# A nanobody against a RelE/ParE family toxin

A tyrosine, with its broad ring and polar tip, stands out on one helix of our target, a type II toxin-antitoxin system RelE/ParE family toxin from Collinsella. The surrounding site combines helices with a short stretch of strand.

Target sequence: MTYRIRVVPALTERLGEITTYIRDDLGLPKSASMLYDDLEAKFAVIEEFPRAYMVDKDASRAIGEEIRGVSIRSFKLLYWIDDAEQTVLAFAILFRGEDPKALSKNTFLL

The starting binder is a nanobody of 113 residues: QVQLQESGGGLVQPGGSLRLSCAASGTSSNIVNYGWYRQAPGKERELVASILRRSVISYAESVEGRFTISRDNVKNTLYLQMNSLKPEDTAMYYCRDLVEGSWGQGTQVTVSS

Predicted complex (target, then binder):
């Protein structure tokens, strides 16, 4: 059974910030485009197998819900599974080493 | 580099509908990772809706259920169907290429009696 992927606006804004940095500050427009390609590939797996990727213990503790994470290049995408609606909510992307507790405060309005 | 041209704005009564279009040119790429933003006078631009390659869609809470983002890759055009319009939807609406960061010129939507 396929789950529907939803993306919160804050994640879209964060992706825009990341791609602007990669494209403009680092001068790597191909790498910025490939980030979106890699994200879409992970969404394809999550749609079919929402529990394919590991539970993120730190994010789960910070938010108080079971949060899963998947690596995308040097970032981690965080998502939550709503089985009742058969929907996955992607809500944050963290740079490696970023504290999920700080980011959770900004995305509390899931 | 891509050039974006919005159209379809106008004056409409509360409860009315409009469909915005954003035509992309200057590239061979299909409309893939795009968004609609809006800016009311004295406010910052805010994301209204976005659509990614696999039709992964996001909506601002204030428009969910009323607005629908879509695309036509044959015409290389992004759409925003806006239903049940309210005065607070009054703004300049912009389309944006989320990967390249390019913006259109904007189209005005005004919801008033």
């Amino acid at each position: 059974m396929t789950y529907r992927i939803r993306v919160v606006p804050a994640l879209t804004e964060r992706l825009g910030e990341i791609t602007t940095y990669i494209r403009d500050d680092l001068g790597l427009p191909k790498s910025a485009s490939m980030l979106y390609d890699d994200l879409e590939a992970k969404f394809a797996v999550i749609e079919e197998f929402p529990r394919a990727y590991m539970v993120d213990k730190d994010a789960s503790r910070a938010i108080g819900e079971e949060i899963r994470g998947v690596s995308i290049r040097s970032f981690k995408l965080l998502y939550w599974i709503d089985d009742a609606e058969q929907t996955v909510l992607a809500f944050a992307i963290l740079f490696r080493g970023e504290d999920p507790k700080a980011l959770s405060k900004n995305t509390f309005l899931l | 580099q891509v050039q974006l041209q919005e159209s379809g704005g106008g004056l409409v009564q509360p409860g009315g509908s409009l469909r915005l279009s954003c035509a992309a040119s200057g590239t061979s790429s299909n409309i893939v990772n795009y968004g609609w933003y809006r800016q009311a006078p004295g406010k910052e631009r805010e994301l209204v809706a976005s659509i990614l390659r696999r039709s992964v869609i996001s909506y601002a809470e204030s428009v969910e259920g009323r607005f629908t983002i879509s695309r036509d890759n044959v015409k290389n055009t992004l759409y925003l169907q806006m239903n049940s319009l309210k005065p607070e939807d009054t703004a300049m609406y912009y389309c944006r290429d989320l990967v390249e960061g390019s913006w259109g010129q904007g189209t005005q939507v005004t919801v008033s009696s």

Numbering runs sequentially along each chain, without an antibody scheme, which makes that tyrosine target Tyr36. Every structure here, and every gain, loss or lack of change, is computed rather than measured. Each candidate is compared with the parent, the best design up to that point, and substitutions always refer to the binder.

## The CDR2 and CDR3 loops

We begin with R54F in CDR2 and L98V in CDR3. The starting design has no reliable placement on the target, so neither old residue has known partners. Predicted affinity falls. The candidate cannot be placed reliably either, leaving no contacts to explain the result.

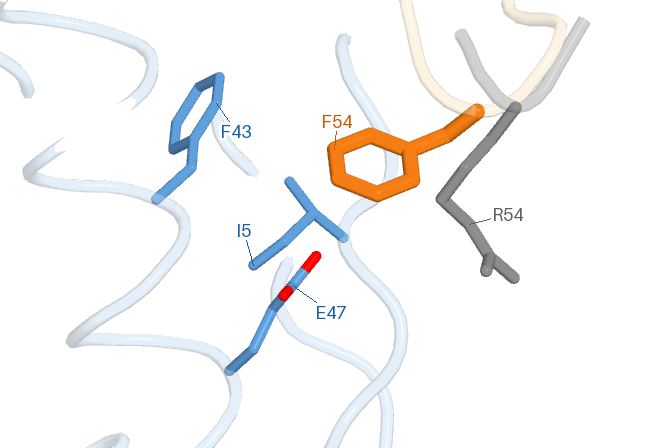
R54F near target Ile5, Phe43 and Glu47, with the old binder laid onto the new pose; in close-ups the old side chain is gray, the new one orange and the target's residues blue. Only one of the repeated predictions is pictured each time, with dashes for its possible hydrogen bonds; the text goes by what most predictions agree on, which may be fewer bonds.

S58G removes the side chain of a CDR2 serine whose partners are likewise unknown. Predicted affinity rises, and this candidate becomes the parent. The model now settles on a binding mode, with Gly58 grazing target Val7. Glycine may let the binder's backbone approach the target's strand more closely.

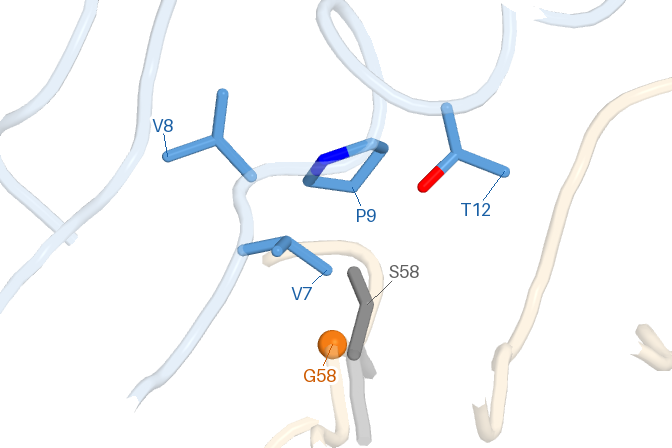
S58G with target Val7, Val8, Pro9 and Thr12.

G58R puts a long, charged side chain at that light contact with Val7. It is predicted to be severely damaging. The binding mode becomes uncertain, as we might expect if space here is tight, and Gly58 stays.

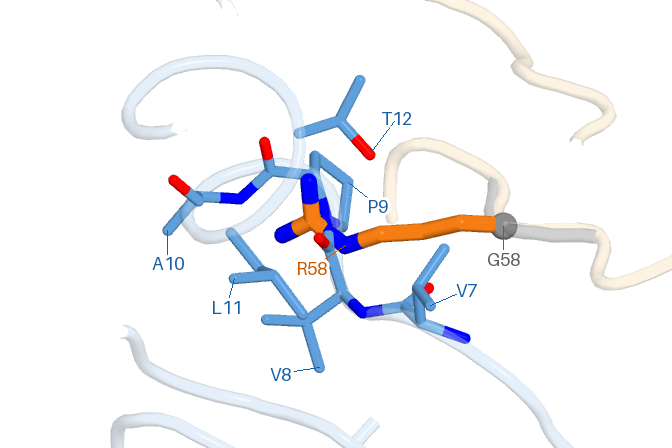
G58R, laid onto the parent's pose, with target residues Val7 through Thr12.

## Around target Glu47

The next candidate pairs R54Y with G101Q. Binder Arg54 packs against target Ala44 and forms a salt bridge with Glu47, while Gly101 in CDR3 brushes target Arg23. Predicted affinity falls sharply. No dependable structure emerges, and this pair alone cannot tell us which substitution is responsible.

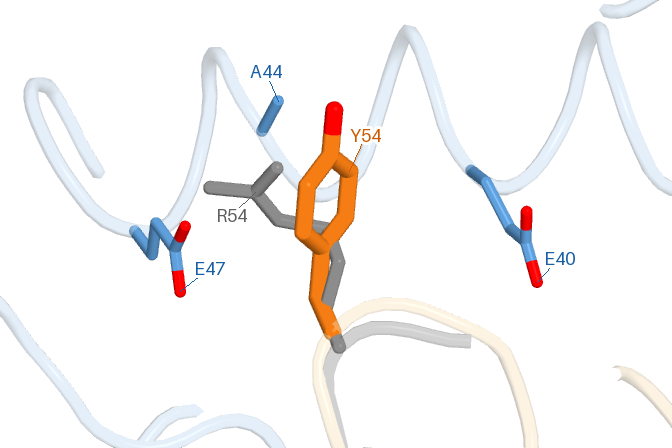
R54Y with target Glu40, Ala44 and Glu47.

R54Y by itself tests the same Ala44 contact and Glu47 salt bridge. Again predicted affinity falls sharply and the placement is uncertain. Tyrosine can donate a hydrogen bond but has no positive charge to offer glutamate. This substitution could account for the previous loss, so the effect of G101Q remains unknown.

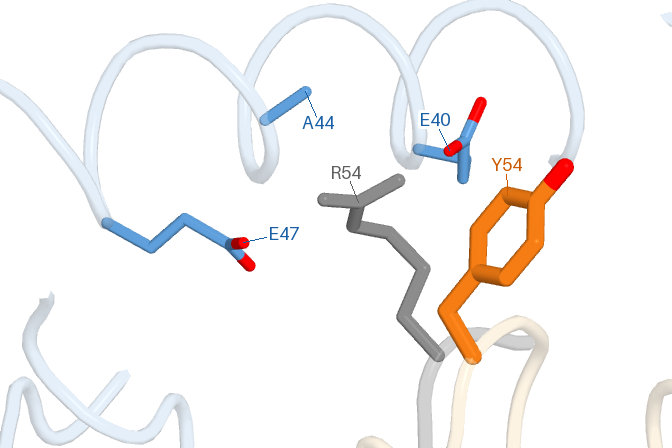
The single substitution R54Y with target Glu40, Ala44 and Glu47.

R54K exchanges the arginine facing Ala44 and Glu47 for another cation. It is predicted to be harmful, though less so than tyrosine, and yields no trustworthy pose. Charge alone seems insufficient: arginine's longer reach and flat, multiply hydrogen-bonding guanidinium may matter too. The parent keeps Arg54.

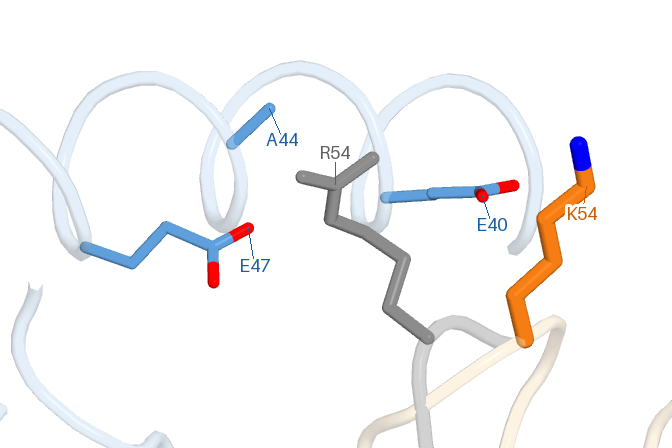
R54K with target Glu40, Ala44 and Glu47.

## The helical face and the neighboring strand

V99M changes a CDR3 valine that rests against target Ser33 and Tyr36 and hydrogen-bonds to Arg23 through its backbone. Predicted affinity falls. The complex is no longer well defined; perhaps compact, branched valine fits this surface better than long, flexible methionine.

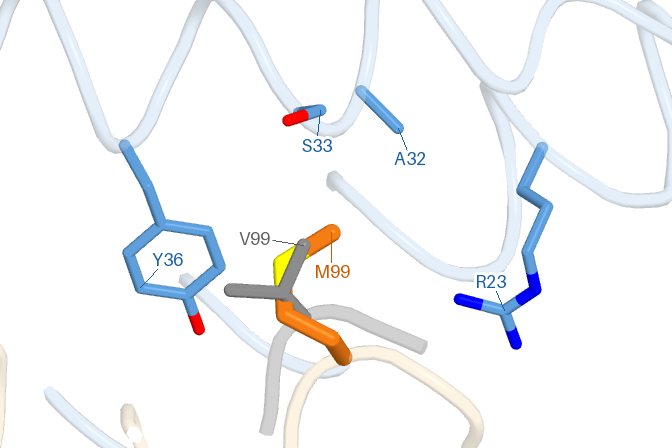
V99M with target Arg23, Ala32, Ser33 and Tyr36.

G58N and G101R together give side chains to the glycines that skim target Val7 and Arg23, respectively. The pair is predicted to be very harmful, and the placement is unreliable. Crowding at position 58 and repulsion between Arg101 and target Arg23 are both plausible, but we cannot separate them.

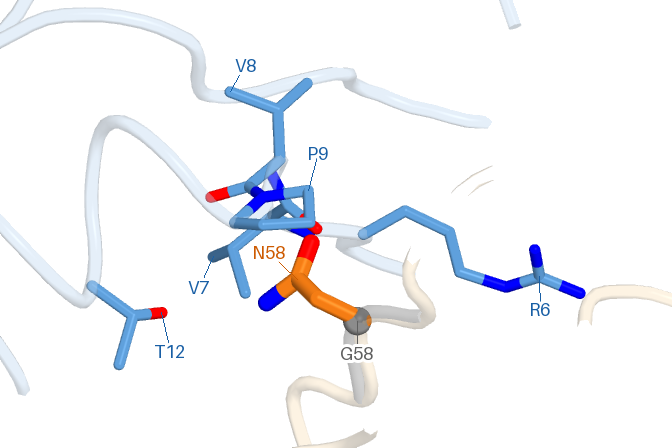
G58N, laid onto the parent's pose, with target Arg6, Val7, Val8, Pro9 and Thr12.

In L98I, a CDR3 leucine lying against target Thr12 becomes its isomer. Predicted affinity falls steeply, and the model finds no firm arrangement. Since size and hydrophobicity hardly change, shape is the likely cause. Isoleucine branches next to the backbone, as does the valine in our first candidate.

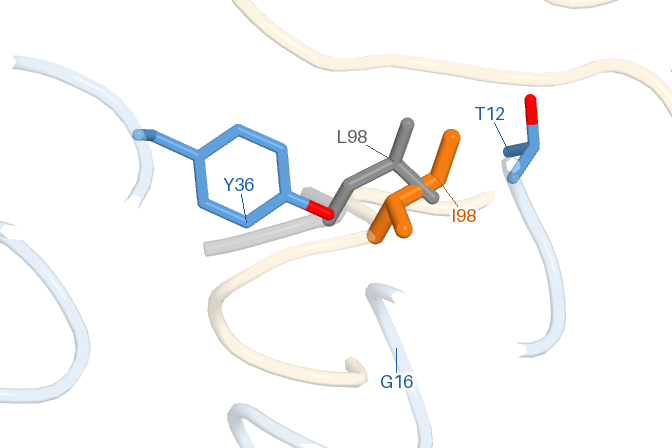
L98I with target Thr12, Gly16 and Tyr36.

G58V and Y59R alter adjacent CDR2 residues: Gly58 lightly touches target Val7, and Tyr59 lightly touches Val7 and Pro9. The combination is predicted to be strongly damaging. With no credible pose, blame cannot be assigned, although the result again fits a shortage of room at position 58.

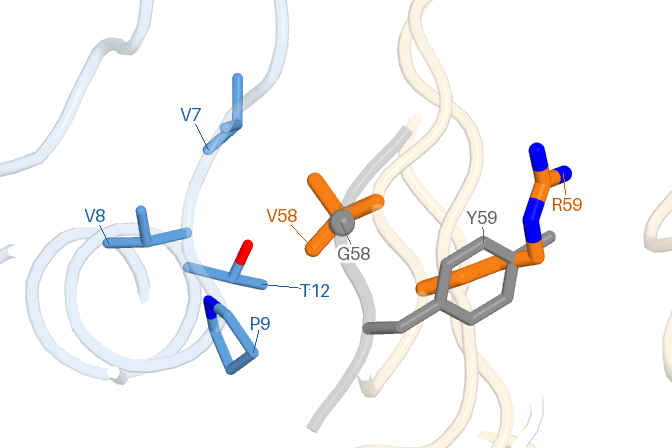
G58V and Y59R with target Val7, Val8, Pro9 and Thr12.

S50I replaces the CDR2 serine that hydrogen-bonds to target Thr12. Predicted affinity falls, and the binding mode is unresolved. Isoleucine adds bulk and removes the hydroxyl, either of which could matter. The parent still carries only S58G.

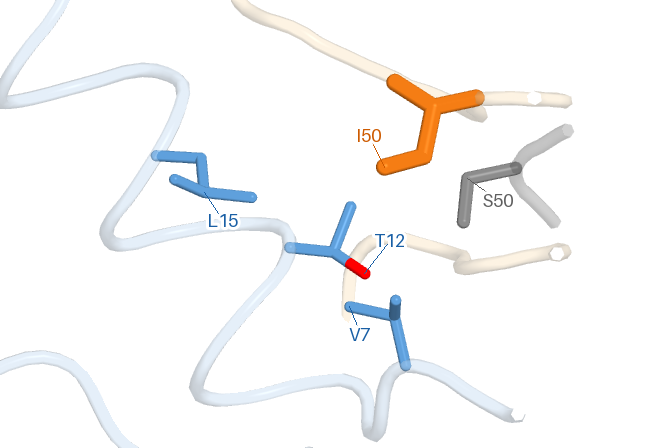
S50I with target Val7, Thr12 and Leu15.

## The CDR2 turn and strand

Now consider S55N with I57T. Binder Ser55 has no consistent partner, while Ile57 makes a backbone-to-backbone hydrogen bond with target Val7. The pair is predicted to be advantageous, and both are carried forward. Thr57 preserves that bond, and Asn55 still lacks a stable contact. Elsewhere, framework Leu47 leaves target Glu13, and Ser50 loses its bond to Thr12. These contacts do not explain the gain.

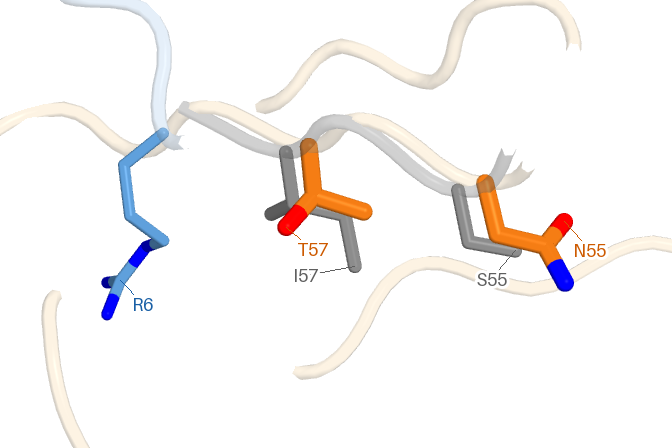
I57T and S55N with target Arg6.

R53G removes a CDR2 arginine that packs against target Glu40. Predicted affinity rises, giving us a new parent. Gly53 only grazes Glu40, but binder Leu52 now meets Val7, and the Leu47 contact with Glu13 and Ser50 bond to Thr12 return. Meanwhile Arg54 stops packing on Ala44, and Leu98 on Thr12. Glycine may free the loop to seat differently, which would outweigh losing an arginine beside an acid.

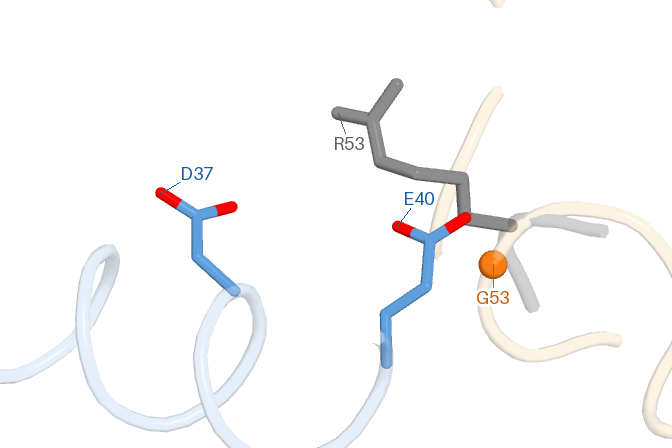
R53G with target Asp37 and Glu40.

T57G strips the side chain from the residue whose backbone pairs with target Val7. It is predicted to be harmful, so Thr57 stays. The hydrogen bond survives, suggesting an indirect cost: β-branched residues such as threonine and isoleucine favor an extended strand, whereas glycine loosens it.

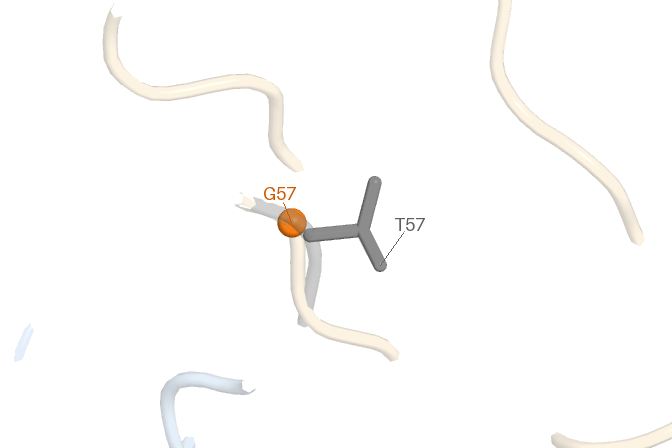
T57G, with no target residue close enough to be drawn.

## Around target Thr12 and Arg23

S50N and G101A modify the serine bonded to target Thr12 and the glycine skimming Arg23. Predicted affinity falls by a wide margin. Yet Asn50 keeps the bond and adds packing on Thr12, Ala101 still brushes Arg23, and binder Thr57 gains a hydrogen bond to Arg6. Against this, Leu47 loses Glu13, and binder Glu100 loses its backbone bond to Arg23. Either larger side chain might shift the binder unfavorably, and neither is kept.

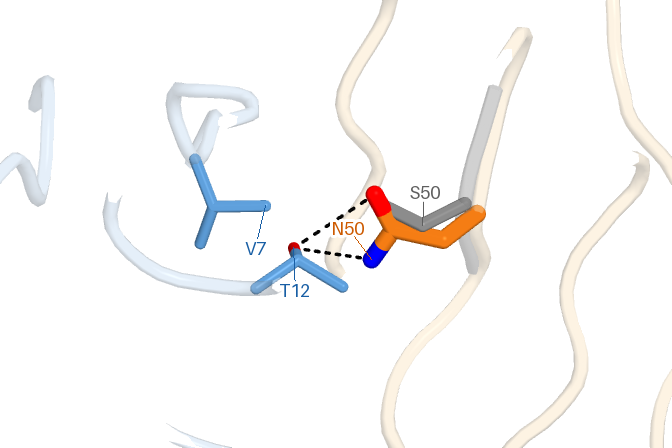
S50N with target Val7 and Thr12.

V32N comes with E100R. Val32 in CDR1 just reaches target Glu40, and Glu100 in CDR3 bonds to Arg23 through its backbone. The pair is predicted to be helpful and is carried forward. Both contacts persist, and binder Leu52 gains packing on target Leu15. A backbone bond can survive a charge reversal, and added positive charge might suit the site's glutamates, but neither substitution can be credited alone.

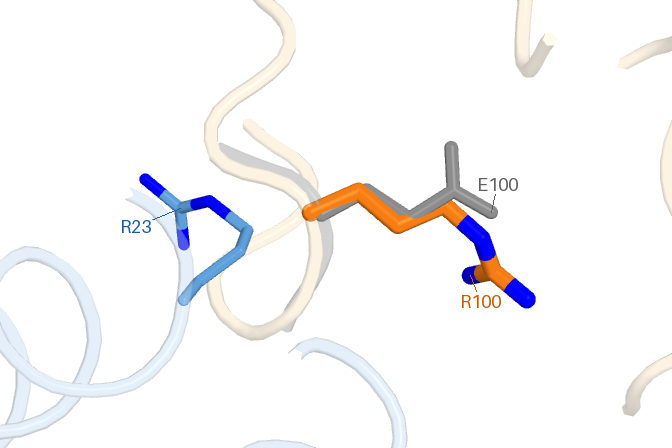
E100R with target Arg23.

## The assembled interface

The best design overall carries V32N, R53G, S55N, I57T, S58G and E100R: QVQLQESGGGLVQPGGSLRLSCAASGTSSNINNYGWYRQAPGKERELVASILGRNVTGYAESVEGRFTISRDNVKNTLYLQMNSLKPEDTAMYYCRDLVRGSWGQGTQVTVSS

Its predicted affinity is far above that of the start, and its interface is modeled with confidence.

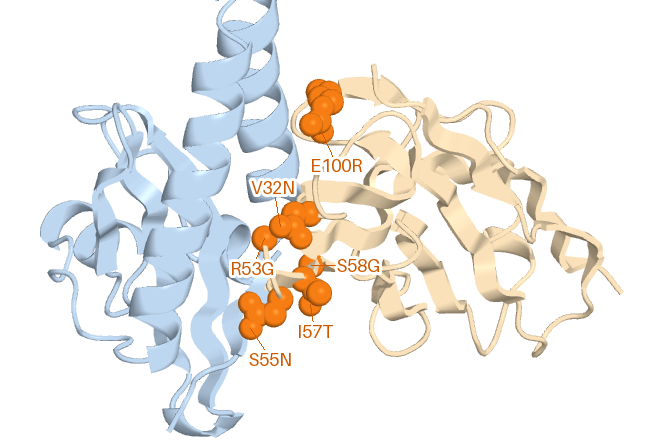
The whole final complex, with the target pale blue, the binder pale orange and side chains that differ from the start as orange spheres.

## What this target wants

Along the target's strand, the predictions favor backbone pairing with Val7, supported by threonine at binder position 57 and glycine at 58. Hydrophobic side chains cover the adjoining patch: binder Leu52 meets Val7, Leu15 and Phe43, and Val56 meets Ile5 and Phe43. From the framework, Leu47 rests on Pro9 and Thr12, and Glu64 forms a salt bridge with Arg6. These four binder residues are never varied, so their roles rest on the model alone.

On the helices, the predictions favor a small hydroxyl, binder Ser50, opposite Thr12, and arginine at 54, which bridges to Glu47 and bonds through its backbone to Glu40. In the final model Asn55 also hydrogen-bonds to Glu47, beside a turn that prefers glycine to arginine at 53. Target Tyr36 is covered by binder Asn33, Leu98 and Val99, while the backbones of Val99 and Arg100 hold Arg23.

The predictions argue against side chains at 58, aromatics or lysine at 54, glycine at 57, isoleucine at 50 or 98, and methionine at 99. Enlarging Gly101 appears only in losing pairs, so it calls for caution, though its own effect is unknown.